The target is a CoA-binding protein from Vulcanisaeta, possibly just one domain of it: MDPKLEVLFNPGTVALIGATLREGSVGAVITRTLLEKFKGEVYLVNPSYNELLGRKVYKSVLDVPGNVDLAIIVTPAPTVPRIMRECAMKGVRVAIIISGGFSETGGIWR

The starting binder is a 113-residue nanobody: DVQLQASGGGSVQAGGSLRLSCVASQNIVEKDTMGWYRQVPGSQRERVALINGDFINYAGSVEGRFTISRDNAKNSIYLQMNNLKPEDSAVYYCRALRGNDYWGQGTQVTVSS

Folding the sequences together gives this model.
Amino acid sequence: MDPKLEVLFNPGTVALIGATLREGSVGAVITRTLLEKFKGEVYLVNPSYNELLGRKVYKSVLDVPGNVDLAIIVTPAPTVPRIMRECAMKGVRVAIIISGGFSETGGIWR
Amino acid sequence: DVQLQASGGGSVQAGGSLRLSCVASQNIVEKDTMGWYRQVPGSQRERVALINGDFINYAGSVEGRFTISRDNAKNSIYLQMNNLKPEDSAVYYCRALRGNDYWGQGTQVTVSS
Repeated sequence: MDPKLEVLFNPGTVALIGATLREGSVGAVITRTLLEKFKGEVYLVNPSYNELLGRKVYKSVLDVPGNVDLAIIVTPAPTVPRIMRECAMKGVRVAIIISGGFSETGGIWR
Repeated sequence: DVQLQASGGGSVQAGGSLRLSCVASQNIVEKDTMGWYRQVPGSQRERVALINGDFINYAGSVEGRFTISRDNAKNSIYLQMNNLKPEDSAVYYCRALRGNDYWGQGTQVTVSS
């Protein structure tokens, strides 16, 4: 099996880029769902926060310690190109983009 | 195991310049993402500049004043710091981040008013 496909289905580490608790946002739903349900490492990324739910929040995926297998990007569409470049520089193996604030699924890249 | 050795820190008056160097013990500079973070006591490490190939990321606070570069033959990266300000005072750390996460020991930069 292609190692990237294995990472997509079984990531050990996930970075949530756009993590928030803002009521009514897709980001808040995903933040709570990942923290409740995902059993691997979750890193929260959002330049607007230092902490969410007692967890450290990083300003950029570049600042996360160690490797990131999967990035989930839930930020406004104009920010996505810069964030994808940062993910590439970090060596993120797979990214899912949920742009437009809702159910949109983005591309997968190296 | 990769070792990163940073040097070039020191004391300088505001408006002055310093150049930091980071030498890697293995040939990783060409392919890895490497660069500089800084930390003042009581704060988290803050990203300053990163380089991978032609891609460069600068923190907004240093853009236009700092320049990151690499020398693949010497397995080194550099940070040229011009027009230094007192708020640039910090311990500067070299990092390589695409493989295992490697950090060098810090080098102190002190900028006086």

The site combines helical target residues, including L62, D63, M89 and K90, with loop residues such as V64, P65 and N67. At the start, the binder's CDR1 and CDR2 rest against target M89, CDR3 reaches the stretch from L62 to G66 as well as K90, and framework residues Y37 and R47 engage target D63. Numbering is sequential along each chain, with no antibody scheme applied.

All structures and binding effects described here are computed predictions, not measurements. Each mutant is made from, and compared with, the parent sequence, meaning the best design up to that point.

## Mutant 1: T33S

T33S, in CDR1, scores far below the parent sequence. Binder T33 lies against target M89 and hydrogen bonds to its backbone, whereas the mutant has no reliable predicted pose. Serine keeps the hydroxyl but lacks the methyl group, which suggests that nonpolar bulk matters here.

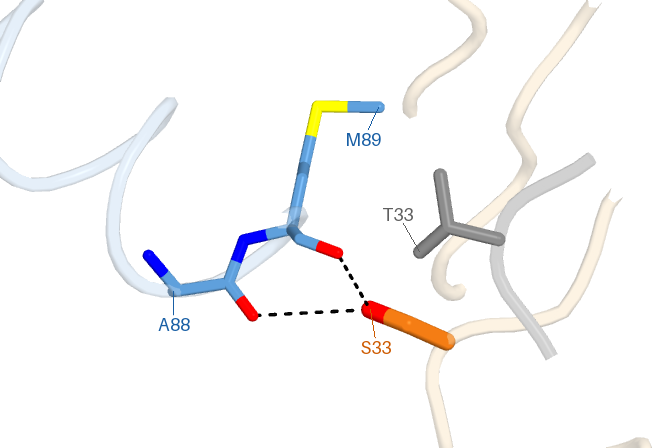
T33S beside target A88 and M89, with the old side chain in gray, the new one in orange and target residues in blue. Each close-up shows one of several predicted models, with close polar atoms joined by dashes; the text goes by what most predictions agree on, which may be fewer bonds.

## Mutant 2: F55M

With F55M in CDR2, predicted affinity increases. The phenylalanine leans on target R85 and M89, and the methionine on A88 and M89. A flexible hydrophobic chain may fit this helical surface more closely than a rigid ring. F55M joins the parent sequence.

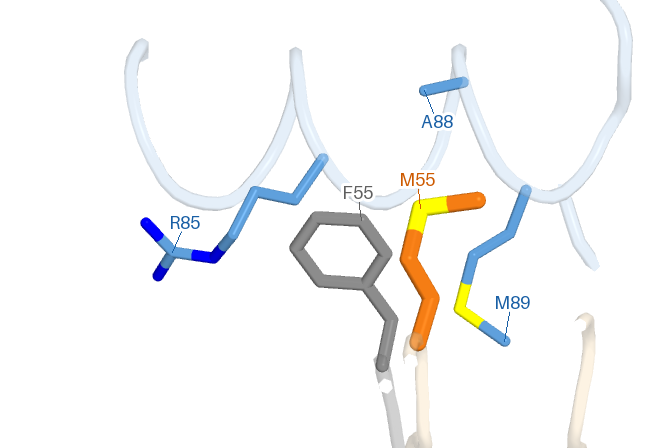
F55M with target R85, A88 and M89.

## Mutant 3: R95K

Computed binding goes down with R95K in CDR3. Binder R95 hydrogen bonds to the backbone of target L62 and V64, despite the like charge of target K90 nearby. Lysine makes no lasting contact and the pose moves: binder M55 picks up target R85, but binder Y37 loses its hydrogen bonds to target L62 and D63. Since the charge is preserved, arginine's forked array of hydrogen bond donors is probably what counts.

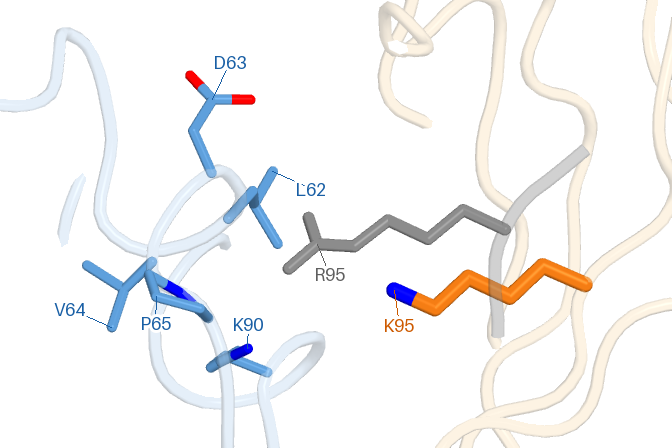
R95K with target L62, D63, V64, P65 and K90.

## Mutant 4: L97N+N100R

L97N+N100R is greatly inferior by the score. In the parent sequence, binder L97 only grazes target L62, N67 and K90, and binder N100 has no consistent partner. The mutant's placement is too uncertain to read contacts from, and the two CDR3 mutations cannot be judged separately.

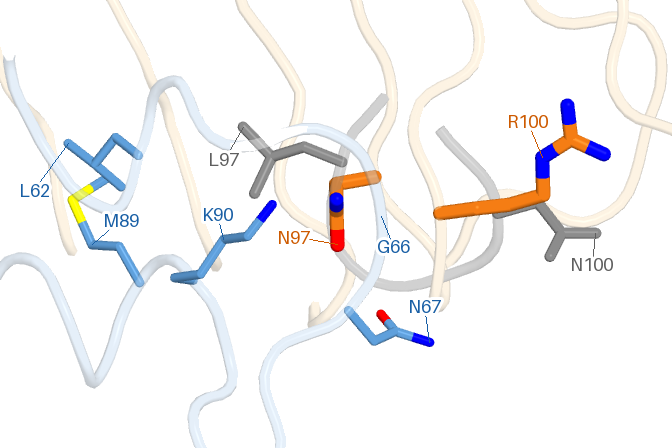
L97N+N100R laid onto the parent's pose, with target L62, G66, N67, M89 and K90.

## Mutant 5: R95E+L97Y

Predicted affinity decreases sharply for R95E+L97Y, and again no dependable pose emerges. Glutamate might seem a good partner for target K90, but it cannot donate arginine's hydrogen bonds to the target backbone. The bulky tyrosine at binder position 97 may also contribute.

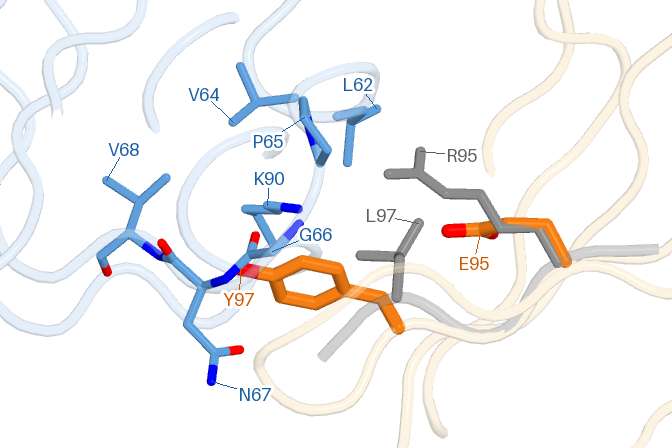
R95E+L97Y laid onto the parent's pose, with target L62, V64, P65, G66, N67, V68 and K90.

## Mutant 6: R95S

R95S scores well below the parent sequence. Serine is presumably too short to reach the backbone of target L62 and V64, and binder Y37 also lets go of target L62 and D63. As with lysine, the loss spreads, suggesting that the arginine helps hold the framework in place.

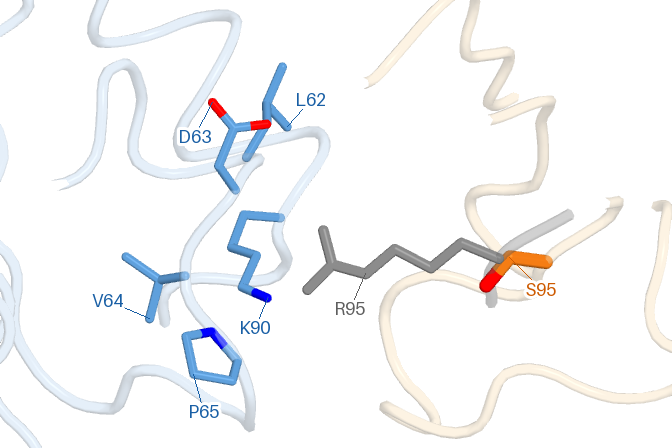
R95S with target L62, D63, V64, P65 and K90.

## Mutant 7: I51Y+R95S

Computed binding goes down a long way with I51Y+R95S. Binder position 51 merely brushes target M89 with either side chain, and S95 again finds no partner. Binder M55 adds contact with target R85, while binder Y37 loses target D63. R95S alone produces a similarly large drop, so the tyrosine offers no evident rescue.

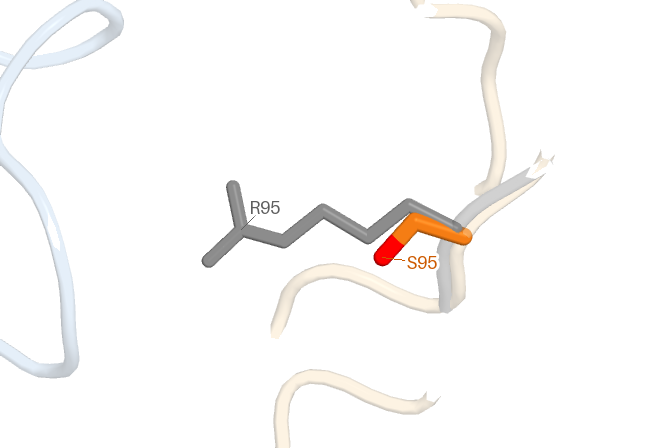
R95S in the I51Y+R95S mutant, with the old binder laid onto the new pose and no target residue near enough to draw.

## Mutant 8: R95I+G99R

By the score, R95I+G99R is far inferior. Isoleucine has no side-chain donors to replace the bonds of binder R95, and the link from binder Y37 to target D63 disappears. Binder G99 had a faint contact with target N67, which R99 does not sustain here. The pattern resembles the other replacements at 95, though this pair cannot isolate the cause.

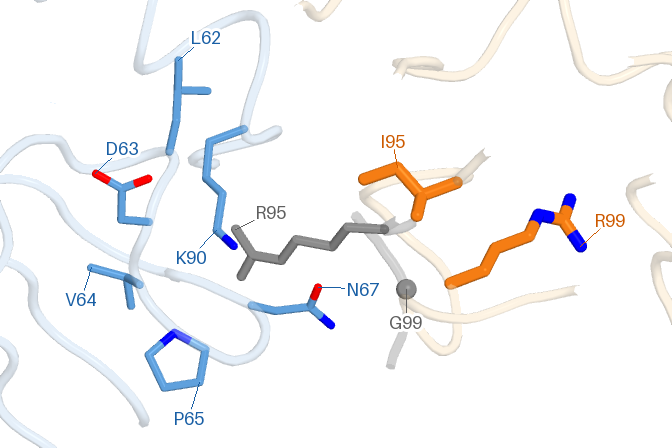
R95I+G99R with target L62, D63, V64, P65, N67 and K90.

## Mutant 9: D101T

D101T lowers predicted affinity. Binder D101 only skims target P65 and G66, and threonine has no stable contact. The larger changes are elsewhere: binder Y37 loses both hydrogen bonds, and binder R95 loses its bond to target L62. The aspartate may help position CDR3, beyond the little it touches directly.

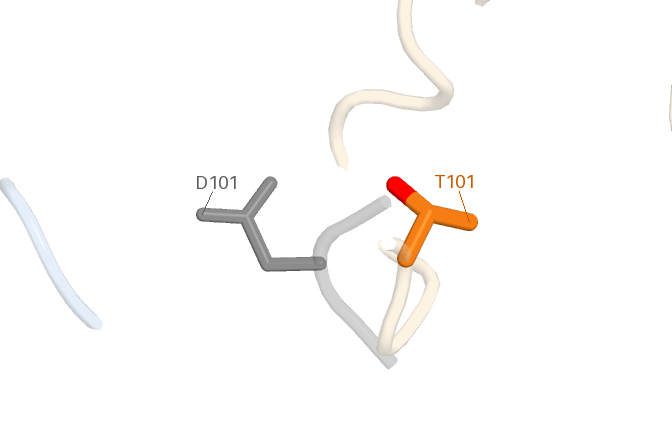
D101T, with the old binder laid onto the new pose and no target residue in drawing range.

## Mutant 10: V29L

V29L scores about level with the parent sequence. Neither side chain at this CDR1 position stays in contact with the target, so the extra carbon has little to act on. The valine stays.

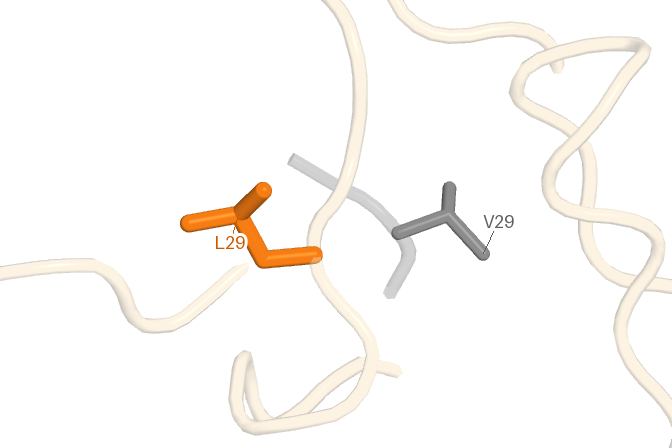
V29L, with the old binder laid onto the new pose and no target residue close enough to show.

## Mutant 11: G99R

On its own, G99R raises computed binding. Where glycine just brushed target N67, binder R99 forms a hydrogen bond to it through its own backbone. Arginine may therefore help by favoring a suitable loop shape. The result also points to R95I as the likely problem in mutant 8. G99R is carried forward alongside F55M.

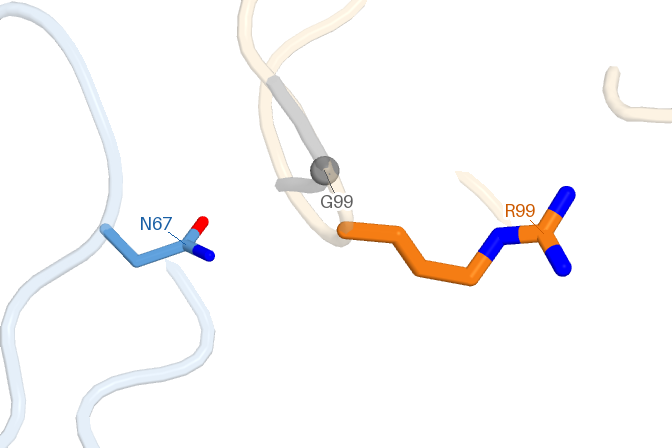
G99R with target N67.

## Mutant 12: L97F+D101T

L97F+D101T falls far below the updated parent sequence in score. In that parent, binder L97 rests against target K90, while binder D101 contacts target P65 and G66 and hydrogen bonds to the G66 backbone. Phenylalanine only grazes target M89, and threonine disengages. Binder M55 gains target A88, but binder Y37 and Q44 lose hydrogen bonds, the latter to target K56. D101T was already unfavorable alone, so the ring's share is unclear.

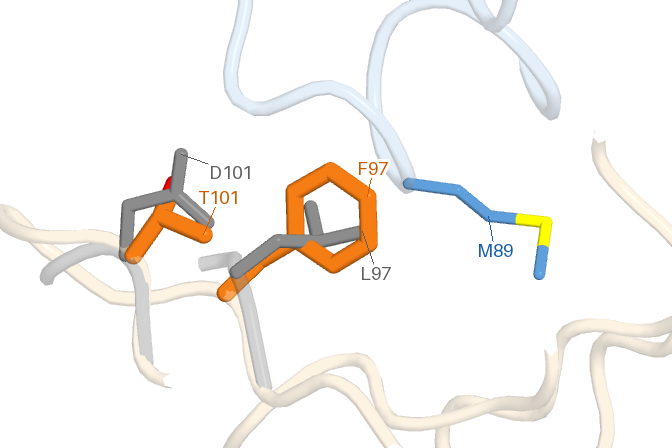
L97F+D101T near target M89, with the old binder laid onto the new pose.

## Mutant 13: L97N

Predicted affinity decreases steeply with L97N alone. Leucine can pack along the hydrocarbon stem of target K90, whereas asparagine finds no regular partner in this setting. Binder N52 and M55 gain contacts with target M89 and A88, respectively, but binder Y37, Q44 and R95 each lose a hydrogen bond. Removing the leucine appears to unsettle the wider interface.

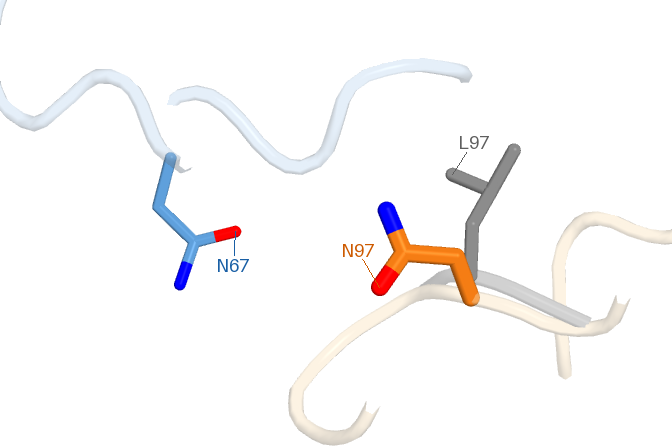
L97N near target N67, with the old binder laid onto the new pose.

## Mutant 14: L97K

L97K is also much inferior by the score. Contact with target K90 vanishes, plausibly because the two lysines repel, and the binder repositions. New contacts form from binder L50 to target M89, binder N57 to target E86 and binder Y58 to target R82. They come at the cost of binder T33's hold on target M89 and binder Y37's bond to target L62.

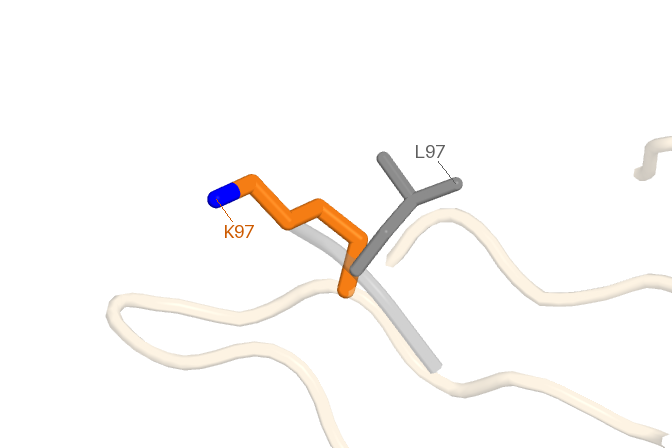
L97K, with the old binder laid onto the new pose and no target residue near enough to appear.

## Mutant 15: T33M+L97N

T33M+L97N scores above the parent sequence. Methionine gives up threonine's hydrogen bond to the target M89 backbone but spans target L62, M89 and K90. Binder N97 now hydrogen bonds to target K90 and the P65 backbone. Binder L50 and N52 both settle against target M89, with N52 taking over the backbone bond. Some contacts go, including binder Y37 to target L62, binder Q44 to target K56 and binder R98 to target G91.

Given how L97N fared alone, methionine probably creates a fit in which the asparagine can reach its partners. T33M is never tested separately, so whether N97 adds anything over leucine is unknown. Both mutations enter the parent sequence.

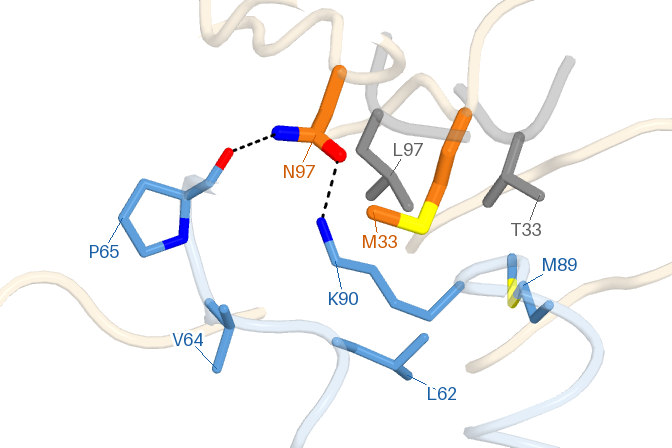
T33M+L97N with target L62, V64, P65, M89 and K90.

## Mutant 16: N52E

Computed binding goes down heavily with N52E in CDR2. Asparagine sits against target M89 and bonds to its backbone, while glutamate hardly reaches it. A carboxylate cannot donate a hydrogen bond as an amide does, which may explain the loss. Binder L50 also parts from target M89, and binder N97 from the target P65 backbone.

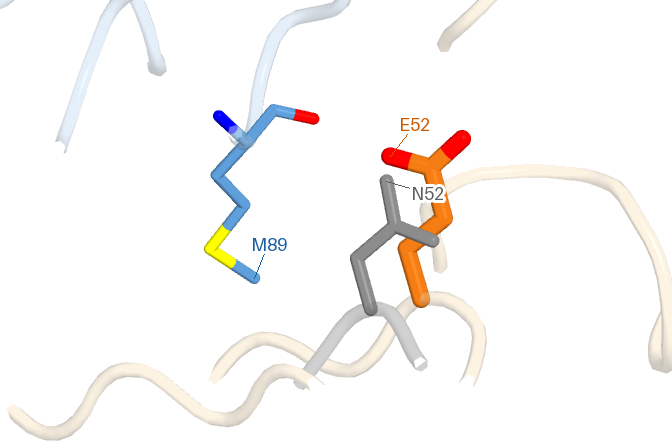
N52E with target M89.

## Mutant 17: D32Y

D32Y leaves predicted affinity essentially unchanged. Neither residue at this CDR1 position engages the target steadily. Binder R99 gains packing against target N67 without a clear benefit, and the aspartate is retained.

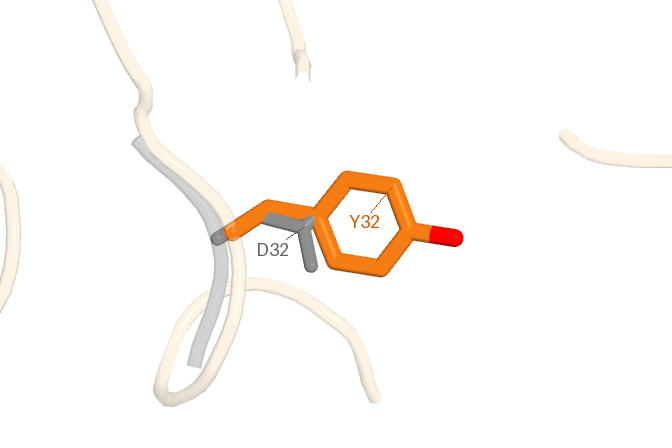
D32Y, with no target residue close enough to draw.

## Mutant 18: N57W+R95I

N57W+R95I scores below the parent sequence. Binder N57 touches both target L62 and M89, but the larger tryptophan keeps only L62. Isoleucine again loses the backbone bonds of binder R95. Binder N52's packing on target M89 and binder N97's bond to target P65 go too. Losing the arginine could account for the drop, leaving tryptophan's own effect unresolved.

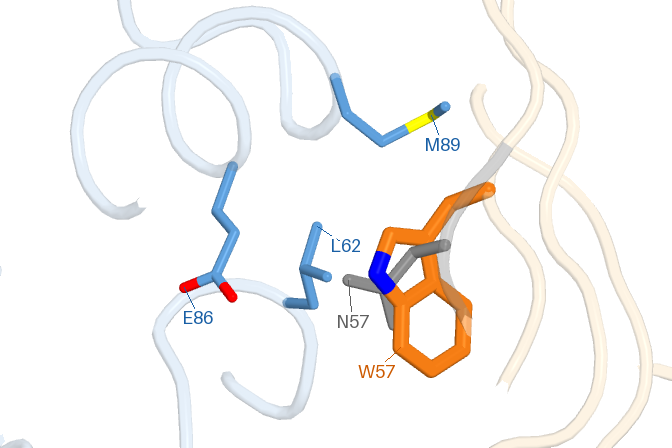
N57W in the N57W+R95I mutant, with target L62, E86 and M89.

## The final design

The best design is mutant 15, which carries T33M+F55M+L97N+G99R. It scores far above the starting nanobody, and its interface is predicted with confidence.

Its sequence is: DVQLQASGGGSVQAGGSLRLSCVASQNIVEKDMMGWYRQVPGSQRERVALINGDMINYAGSVEGRFTISRDNAKNSIYLQMNNLKPEDSAVYYCRANRRNDYWGQGTQVTVSS

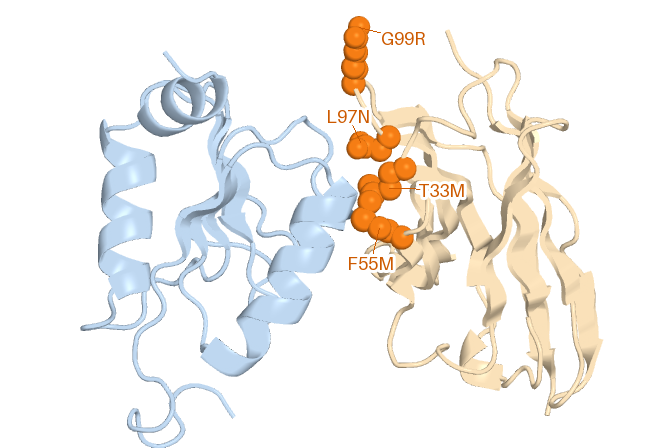
The final complex, with the target in pale blue, the binder in pale orange and the side chains that differ from the start as orange spheres.

## What this target wants

The predictions favor flexible hydrophobic side chains around target L62, A88 and M89, supplied by binder M33, L50 and M55. Compact amides complete this patch: binder N52 bonds to the target M89 backbone, and binder N57 touches target L62 and M89.

Beside it, the models favor well-placed hydrogen bonds. Binder R95 reaches the backbone of target L62 and V64, and every mutant lacking it scores lower. Binder Y37 hydrogen bonds to target D63, and binder R47 forms a salt bridge with the same residue. In CDR3, aspartate is preferred to threonine at 101, next to target P65, and arginine to glycine at 99, although R99 is not among the final design's main contacts. Position 97 depends on context: leucine is favored with T33, while asparagine, bonding to target P65 and K90, is favored only in the pairing with M33.

The predictions argue against replacing binder R95, even with lysine, and against serine at 33, glutamate at 52 or lysine at 97. The mutations tried at binder positions 29 and 32, which have no steady target contact, make little difference.